Client: The target is the serine protease inhibitor from Lentinula edodes: SLETGRYLIHNGNNIVSRNLAEDRSLNPKRIVLLEPTDKIQLTWIIEKSGDEYILNNRGAPTAHIEDHVFALLIHQEGATKWSIEAVPRHGRNAYIIKGSDGKGWVAPDKAGEQIIYRTLIVGPSEPPTFPLNQVFQIIKLE

The starting antibody Fv is: VH: QVQLVQSGAEVKKPGASVKVSCKAFGYINILLAIHWVRQAPGQGLEWVGWILLGYDIKRYAQKFQGRVTMTRDTSISTAYMELSRLRSDDTAVYYCARKNSPKISAFGSWGQGTMVTVSS VL: DIQMTQSPSSVSASVGDRVTIACQASQYINNRLNWYQQRPGKAPQLLIYAASSLQSGVPSRFSGSGSGTDFTLTINSLQPEDFATYYCQQSFESPGTFGGGTKLEIK

The predicted pose of the binder on its target:
């Protein structure tokens, strides 16, 4: 399981983070897929809370709103507690990020688009496999 | 439970605009959206879009992009749907609806509907 | 968008009959299927969510089944108040699309 700490989250060669350019409102901010960049502020703070996790990006915890993942700047009591399941068949740092009711994070087809919150597809094998757009690399930093 | 109450029936001419309101009563989860669904006479249900009451975050069905505007007034827990450049085939009952829980992906609460009639 | 096909478009039945209504998704949707009842002149009301879970206050004569692409709604002892149109809706992805409806007429 993951420890509380600092992490990078990727899907394929793309970075998962809040968008580099955001309006100045306090509305929830999109969690998006980004092309690789040198920007340092793309790291996550993952906080362990029992068997679940709070995923923070630039100080804002994430939540699902309808079919998408957002970071909450205010009213943060509404943050989602995520289950993060290791799927080592897909690699050493490979994970599925799940909410309740069988839904979880799904990477969109294109960089610039928002991370989707949708019912996850599970392959029929034992142990199961997952579509690659549901598998995230979560890599601990110091 | 959330109770949704909509504004009254409207009669409009082609080319005009209509604005329908949906007031939410009861416990309000700021992260649950008010959805708009319409039903032409004798026809099925068609999703129009959604807006959050607590934030200015919204999505519209592609068919209505450019003609629909969804707004809200958080102080009175009310969502609005405005449809412009009305045509006769926009004649329908317009419903607002909401999921009662983030864990149940189904519309457990519906407004009573607002009949919008577009005729010359 | 995921297309939802209901069949039949209408059905006539007598009080006490067992009626089934089918709903088919154009792609896999797991168990993410809801059923609504709409009585004439009224808003839709949720009957069943997640394919088979009864909404609070719905009589036990209603049941739902299925997963994947094929789903059914069953009414096991038709009552006069069940005269209505029934809609399925997928909740697997946005936009949550509705079936075309099945009108249930009591003989």
């Amino acid at each position: 399981s993951l420890e509380t700490g600092r992490y990078l989250i990727h899907n394929g060669n793309n970075i998962v983070s809040r968008n580099l350019a955001e309006d100045r409102s306090l509305n929830p901010k999109r969690i998006v897929l980004l092309e690789p960049t040198d920007k340092i502020q793309l790291t996550w703070i993952i906080e362990k809370s029992g068997d679940e996790y709070i995923l923070n990006n630039r100080g804002a915890p994430t939540a699902h709103i309808e079919d998408h993942v957002f970071a909450l700047l205010i009213h943060q009591e509404g943050a989602t507690k995520w289950s993060i399941e290791a799927v080592p068949r897909h690699g050493r740092n490979a994970y599925i990020i799940k909410g309740s009711d069988g839904k979880g994070w799904v990477a969109p087809d294109k960089a610039g688009e928002q991370i989707i919150y949708r019912t996850l597809i599970v392959g029929p094998s034992e142990p199961p496999t997952f579509p690659l757009n549901q598998v995230f690399q979560i890599i601990k930093l110091e | 439970q959330v109770q949704l109450v909509q504004s009254g029936a409207e009669v409009k001419k082609p080319g005009a605009s209509v604005k329908v309101s949906c007031k939410a009563f009861g416990y309000i989860n700021i992260l649950l959206a008010i959805h708009w669904v319409r039903q032409a006479p004798g026809q099925g249900l068609e999703w129009v879009g959604w807006i959050l009451l607590g934030y200015d975050i919204k999505r519209y069905a592609q068919k209505f992009q450019g003609r629909v505007t969804m707004t809200r007034d958080t102080s009175i827990s009310t969502a609005y749907m405005e449809l412009s450049r009305l045509r006769s085939d926009d004649t329908a009952v317009y419903y607002c609806a909401r999921k009662n829980s983030p864990k149940i992906s189904a519309f457990g609460s519906w407004g009573q509907g607002t009949m919008v009639t577009v005729s010359s | 968008d995921i297309q939802m096909t209901q069949s039949p478009s209408s059905v006539s039945a007598s009080v006490g009959d067992r009626v089934t209504i089918a709903c088919q998704a154009s792609q896999y949707i797991n168990n993410r299927l809801n059923w609504y009842q709409q009585r004439p002149g009224k808003a839709p009301q949720l009957l069943i969510y997640a394919a088979s879970s009864l909404q609070s206050g719905v009589p036990s004569r209603f049941s739902g089944s299925g997963s994947g692409t094929d789903f059914t709604l069953t009414i096991n002892s038709l009552q006069p108040e069940d005269f209505a149109t029934y809609y399925c809706q997928q909740s697997f992805e946005s936009p949550g699309t509705f079936g075309g409806g099945t009108k249930l007429e009591i003989k």

Consultant: All structures and binding effects here come from computational prediction, not laboratory measurement.

Client: Numbering each chain sequentially, is the VH I57→L variant a tighter or looser binder than the start?

Consultant: Far looser, by prediction. In CDR-H2, isoleucine rests against target N27 and F70. With leucine, the antibody docks differently and this residue meets target I65 and L72. Side-chain shape appears to matter beyond hydrophobicity. The start remains the current lead.

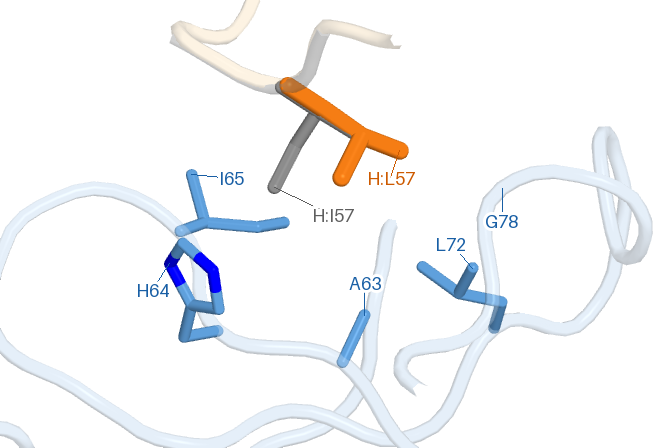
VH I57→L near target A63, H64, I65, L72 and G78, with the old binder overlaid on the new pose (old side chain gray, new orange, target blue). In every panel, a dashed line is a polar contact in that particular model; the description keeps to bonds found in a majority of the models.

Client: A colleague thinks VH I28→T/VL R32→Q binds more poorly than the current lead. Is that true?

Consultant: No, predicted binding is comparable, and neither swap is kept. VH 28, in CDR-H1, has no stable contact either way. In CDR-L1, glutamine gives up arginine's salt bridge and other contacts with target D101 but still hydrogen-bonds to target T119, so that bridge looks dispensable.

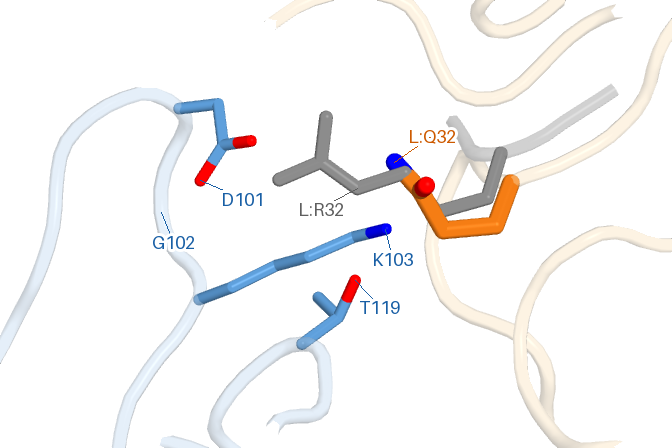
VL R32→Q beside target D101, G102, K103 and T119.

Client: Does VH R59→H reduce affinity?

Consultant: No, computed affinity seems steady. This CDR-H2 position loses its hydrogen bond to target Q114, and VH L31 loses its packing, at no evident cost. The current lead stands.

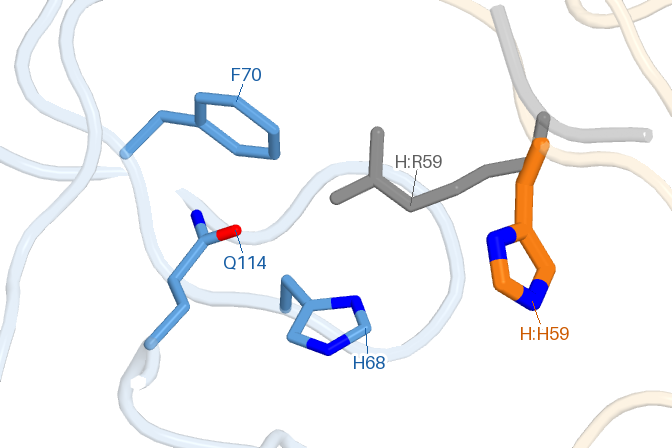
VH R59→H beside target H68, F70 and Q114.

Client: Is VH A33→I/VH Y55→L tighter or looser than the current lead?

Consultant: Far looser in the prediction, so it is dropped. A33 in CDR-H1 sits against target E66, and Y55 in CDR-H2 against target N27, P28 and I74. The variant cannot be placed reliably, so crowding of E66 and loss of the aromatic ring are only possible explanations.

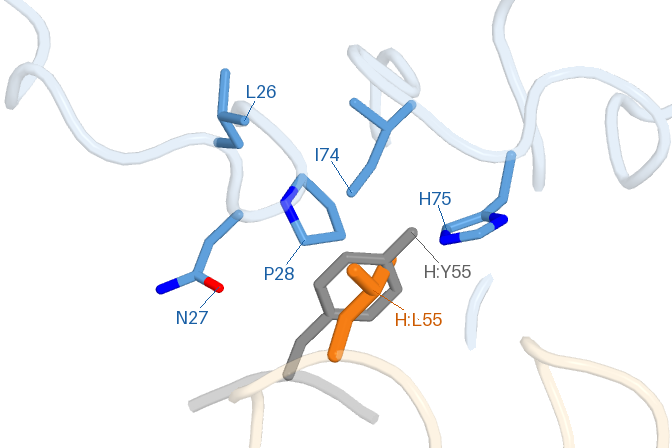
VH Y55→L with target L26, N27, P28, I74 and H75.

Client: My colleague expects weaker binding from VH Y55→F/VL R32→Y. Do you agree?

Consultant: No, modelled binding is comparable. Phenylalanine keeps the ring's contacts with target N27, P28 and I74, suggesting the hydroxyl is unnecessary. VL Y32 loses the salt bridge but still reaches target T119 and the D101 backbone. Neither swap is carried forward.

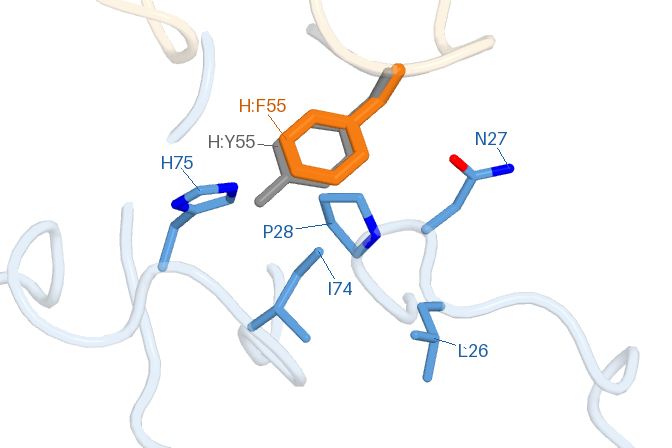
VH Y55→F with target L26, N27, P28, I74 and H75.

Client: Does VH L31→T/VL S91→W lower affinity?

Consultant: No, predicted affinity holds, and the current lead is unchanged. In CDR-H1, the smaller threonine retains target I65 and G78 but loses L72. In CDR-L3, serine only grazes target K103 and tryptophan only grazes target E66, so the added bulk finds little to hold.

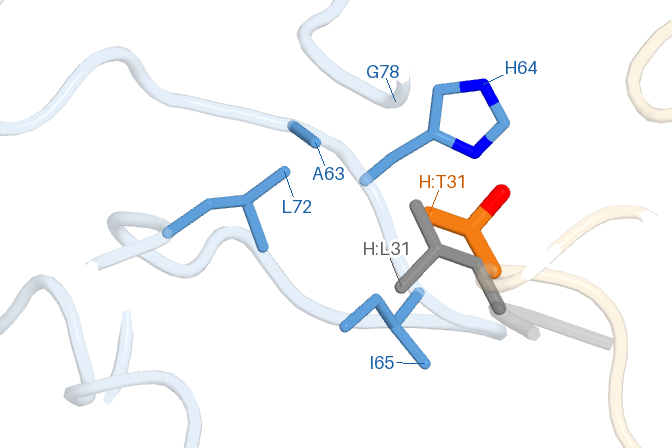
VH L31→T among target A63, H64, I65, L72 and G78.

Client: Is VL N30→I/VL R32→Q a tighter or looser binder?

Consultant: Tighter, by prediction, and it becomes the current lead. In CDR-L1, asparagine only skims target T119 and L120, whereas isoleucine settles against T119 and I121. VL Q32 again loses target D101 and keeps its bond to T119. The added hydrophobic contact plausibly helps, although neither swap is tested alone.

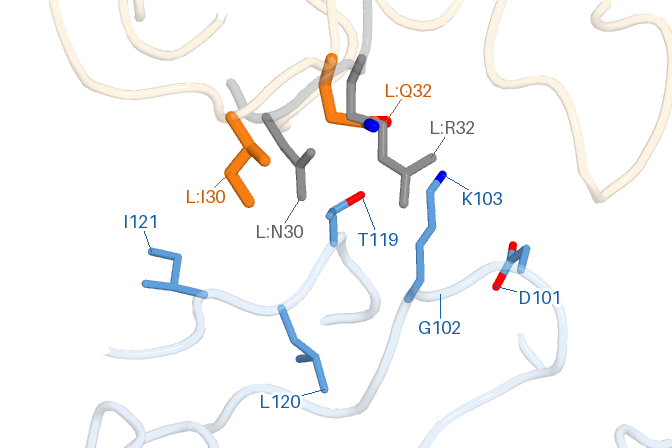
VL N30→I/VL R32→Q with target D101, G102, K103, T119, L120 and I121.

Client: Does VH Y55→F/VL Q32→R bind more poorly, as my colleague suspects?

Consultant: Yes, predicted binding is far poorer, so it is set aside. In the current lead, VH Y55 meets target N27, P28 and I74, and VL Q32 bonds to target T119. The variant has no dependable docking. Both new residues are tolerated in earlier designs, so context may matter, but the contacts offer no explanation.

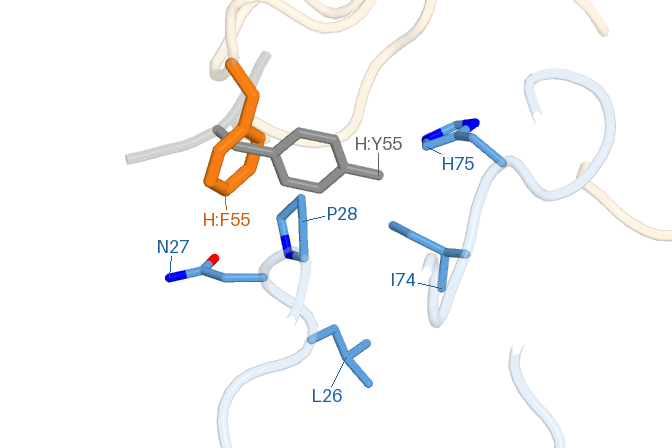
VH Y55→F near target L26, N27, P28, I74 and H75.

Client: Does VH I57→W/VH R59→N reduce affinity?

Consultant: No, computed affinity seems level. Tryptophan keeps target N27, P28 and F70, adding R30 and a hydrogen bond to the P28 backbone. Asparagine loses arginine's bonds to target H68 and Q114, but also removes a positive charge near target R30. Gains and losses may cancel, and the current lead stays.

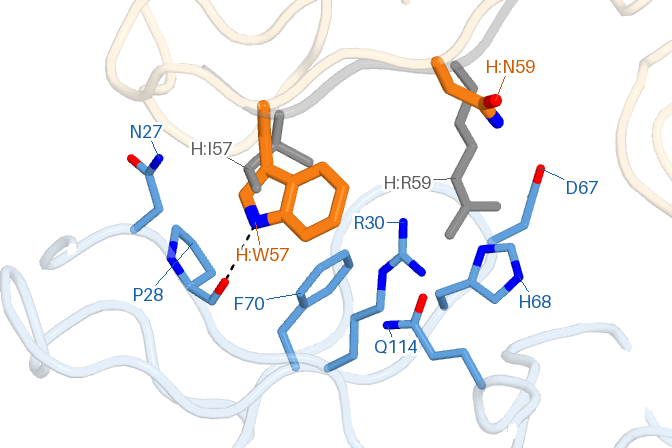
VH I57→W/VH R59→N with target N27, P28, R30, D67, H68, F70 and Q114.

Client: Is VH Y55→F/VH D56→M tighter or looser?

Consultant: Neither; predicted affinity matches the current lead, which stays. Phenylalanine adds target H75 to the ring's neighbours. Next door in CDR-H2, methionine preserves aspartate's hydrogen bond to target N27. That bond uses the binder's backbone, which probably explains the tolerance.

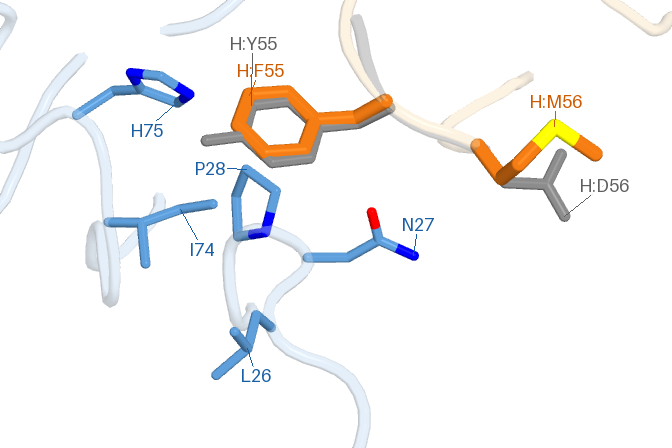
VH Y55→F/VH D56→M beside target L26, N27, P28, I74 and H75.

Client: My colleague thinks VH K99→N/VL S94→Y weakens binding. What is your opinion?

Consultant: The prediction agrees, by a large margin, and both swaps are discarded. K99 in CDR-H3 forms a salt bridge with target E66, while S94 in CDR-L3 brushes target D67. No trustworthy arrangement emerges for the variant. Neutral asparagine cannot replace that bridge, and tyrosine may be too bulky, but their effects cannot be separated.

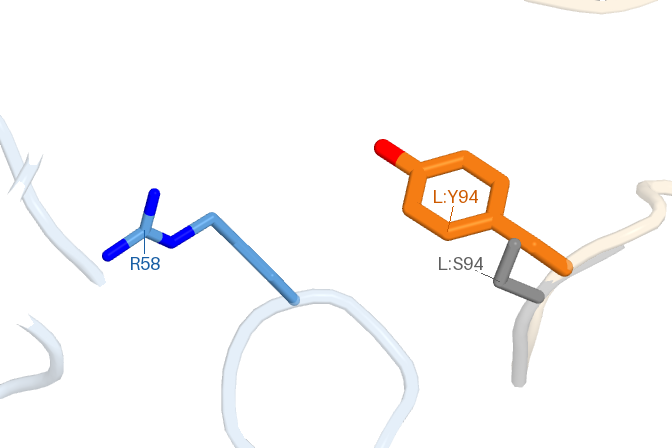
VL S94→Y with target R58, the old binder overlaid on the new pose.

Client: Does VH Y55→F/VL I30→S cost affinity?

Consultant: No, predicted affinity rises slightly, making this the current lead. Phenylalanine again adds target H75, while serine gives up target I121 and hardly reaches T119. Elsewhere, VH L31 regains target L72 and G78, and VL F92 regains target T119, although VL Q32 loses its hydrogen bond there. These mixed changes single out neither swap.

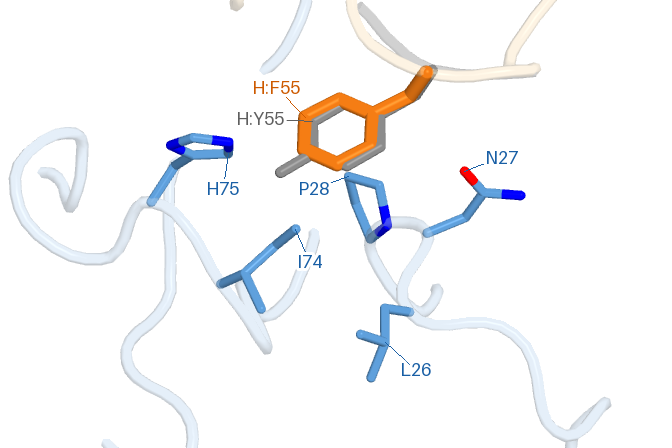
VH Y55→F among target L26, N27, P28, I74 and H75.

Client: Is VH K103→N a poorer binder, as my colleague believes?

Consultant: No, it is predicted to bind more strongly and becomes the current lead. This CDR-H3 lysine only skirts target S100 and D101. Asparagine hydrogen-bonds to S100 and lies against D101, so a short polar group seems to fit better than a long charged one, even beside an acid.

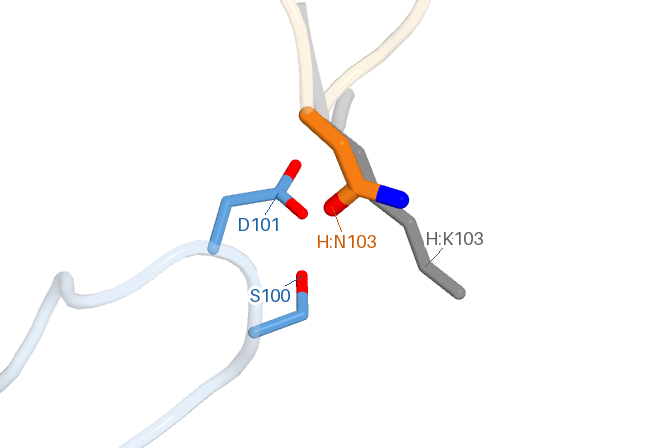
VH K103→N beside target S100 and D101.

Client: Does VH N103→G reduce affinity?

Consultant: Yes, computed affinity seems to dip slightly, so asparagine stays. Glycine loses the bond to target S100 and most contact with D101, and packing elsewhere against target H75, T119 and I121 lessens. That supports a useful role for the amide side chain.

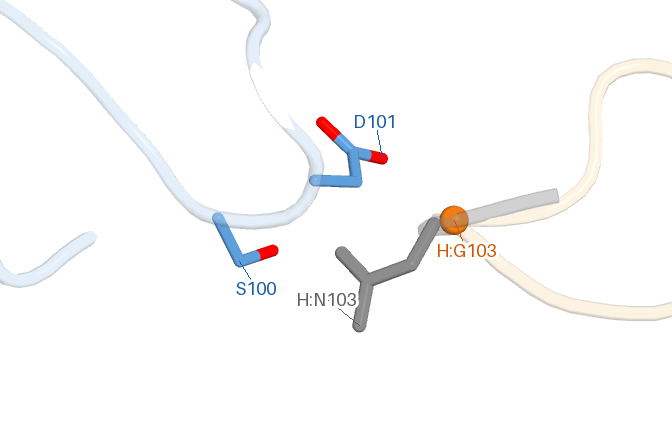
VH N103→G beside target S100 and D101.

Client: Is VH L52→T/VL S30→I tighter or looser than the current lead?

Consultant: Neither; expected affinity is about equal, and the swaps are not adopted. In CDR-H2, threonine nearly loses leucine's contact with target I65. Isoleucine restores packing against target T119 and I121, but VL F92 loses T119 and VL Y28 loses I121, so neighbours may simply be trading the same surface.

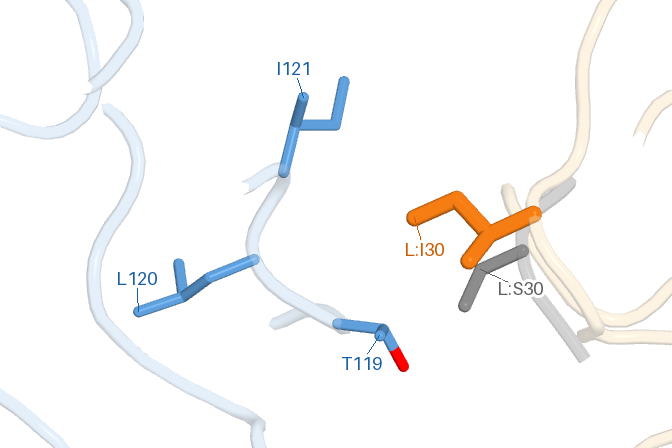
VL S30→I with target T119, L120 and I121.

Client: Which design is best overall?

Consultant: The one carrying VH Y55→F/VH K103→N/VL N30→S/VL R32→Q. It is predicted to bind far better than the start, with a confidently modelled interface: VH: QVQLVQSGAEVKKPGASVKVSCKAFGYINILLAIHWVRQAPGQGLEWVGWILLGFDIKRYAQKFQGRVTMTRDTSISTAYMELSRLRSDDTAVYYCARKNSPNISAFGSWGQGTMVTVSS VL: DIQMTQSPSSVSASVGDRVTIACQASQYISNQLNWYQQRPGKAPQLLIYAASSLQSGVPSRFSGSGSGTDFTLTINSLQPEDFATYYCQQSFESPGTFGGGTKLEIK

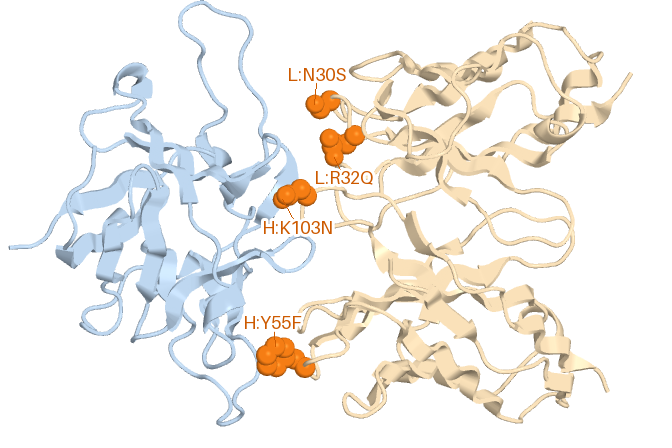
The final complex, target pale blue and binder pale orange, with side chains that differ from the start as orange spheres.

Client: What does this target want from a binder?

Consultant: The predictions favor surrounding target E66 with a positive VH K99, a hydrogen-bonding VH H35, an aromatic VH W50 and a small VH A33. Hydrophobic VH L31 and L52 cover target I65, while a ring at VH 55 and isoleucine or tryptophan at VH 57 lie against target N27 and P28. The clearest single gain is a short polar asparagine at VH 103, bonding to target S100. VL Y28, Q32 and F92 together cover target R118, T119 and I121, and acidic VL E93 pairs with R118. Arginine seems unnecessary at VH 59 and VL 32.

The predictions disfavor leucine at VH 57 and, mildly, glycine at VH 103. They also argue against the pairs VH A33→I/VH Y55→L and VH K99→N/VL S94→Y, and against VH Y55→F/VL Q32→R in a design carrying VL I30.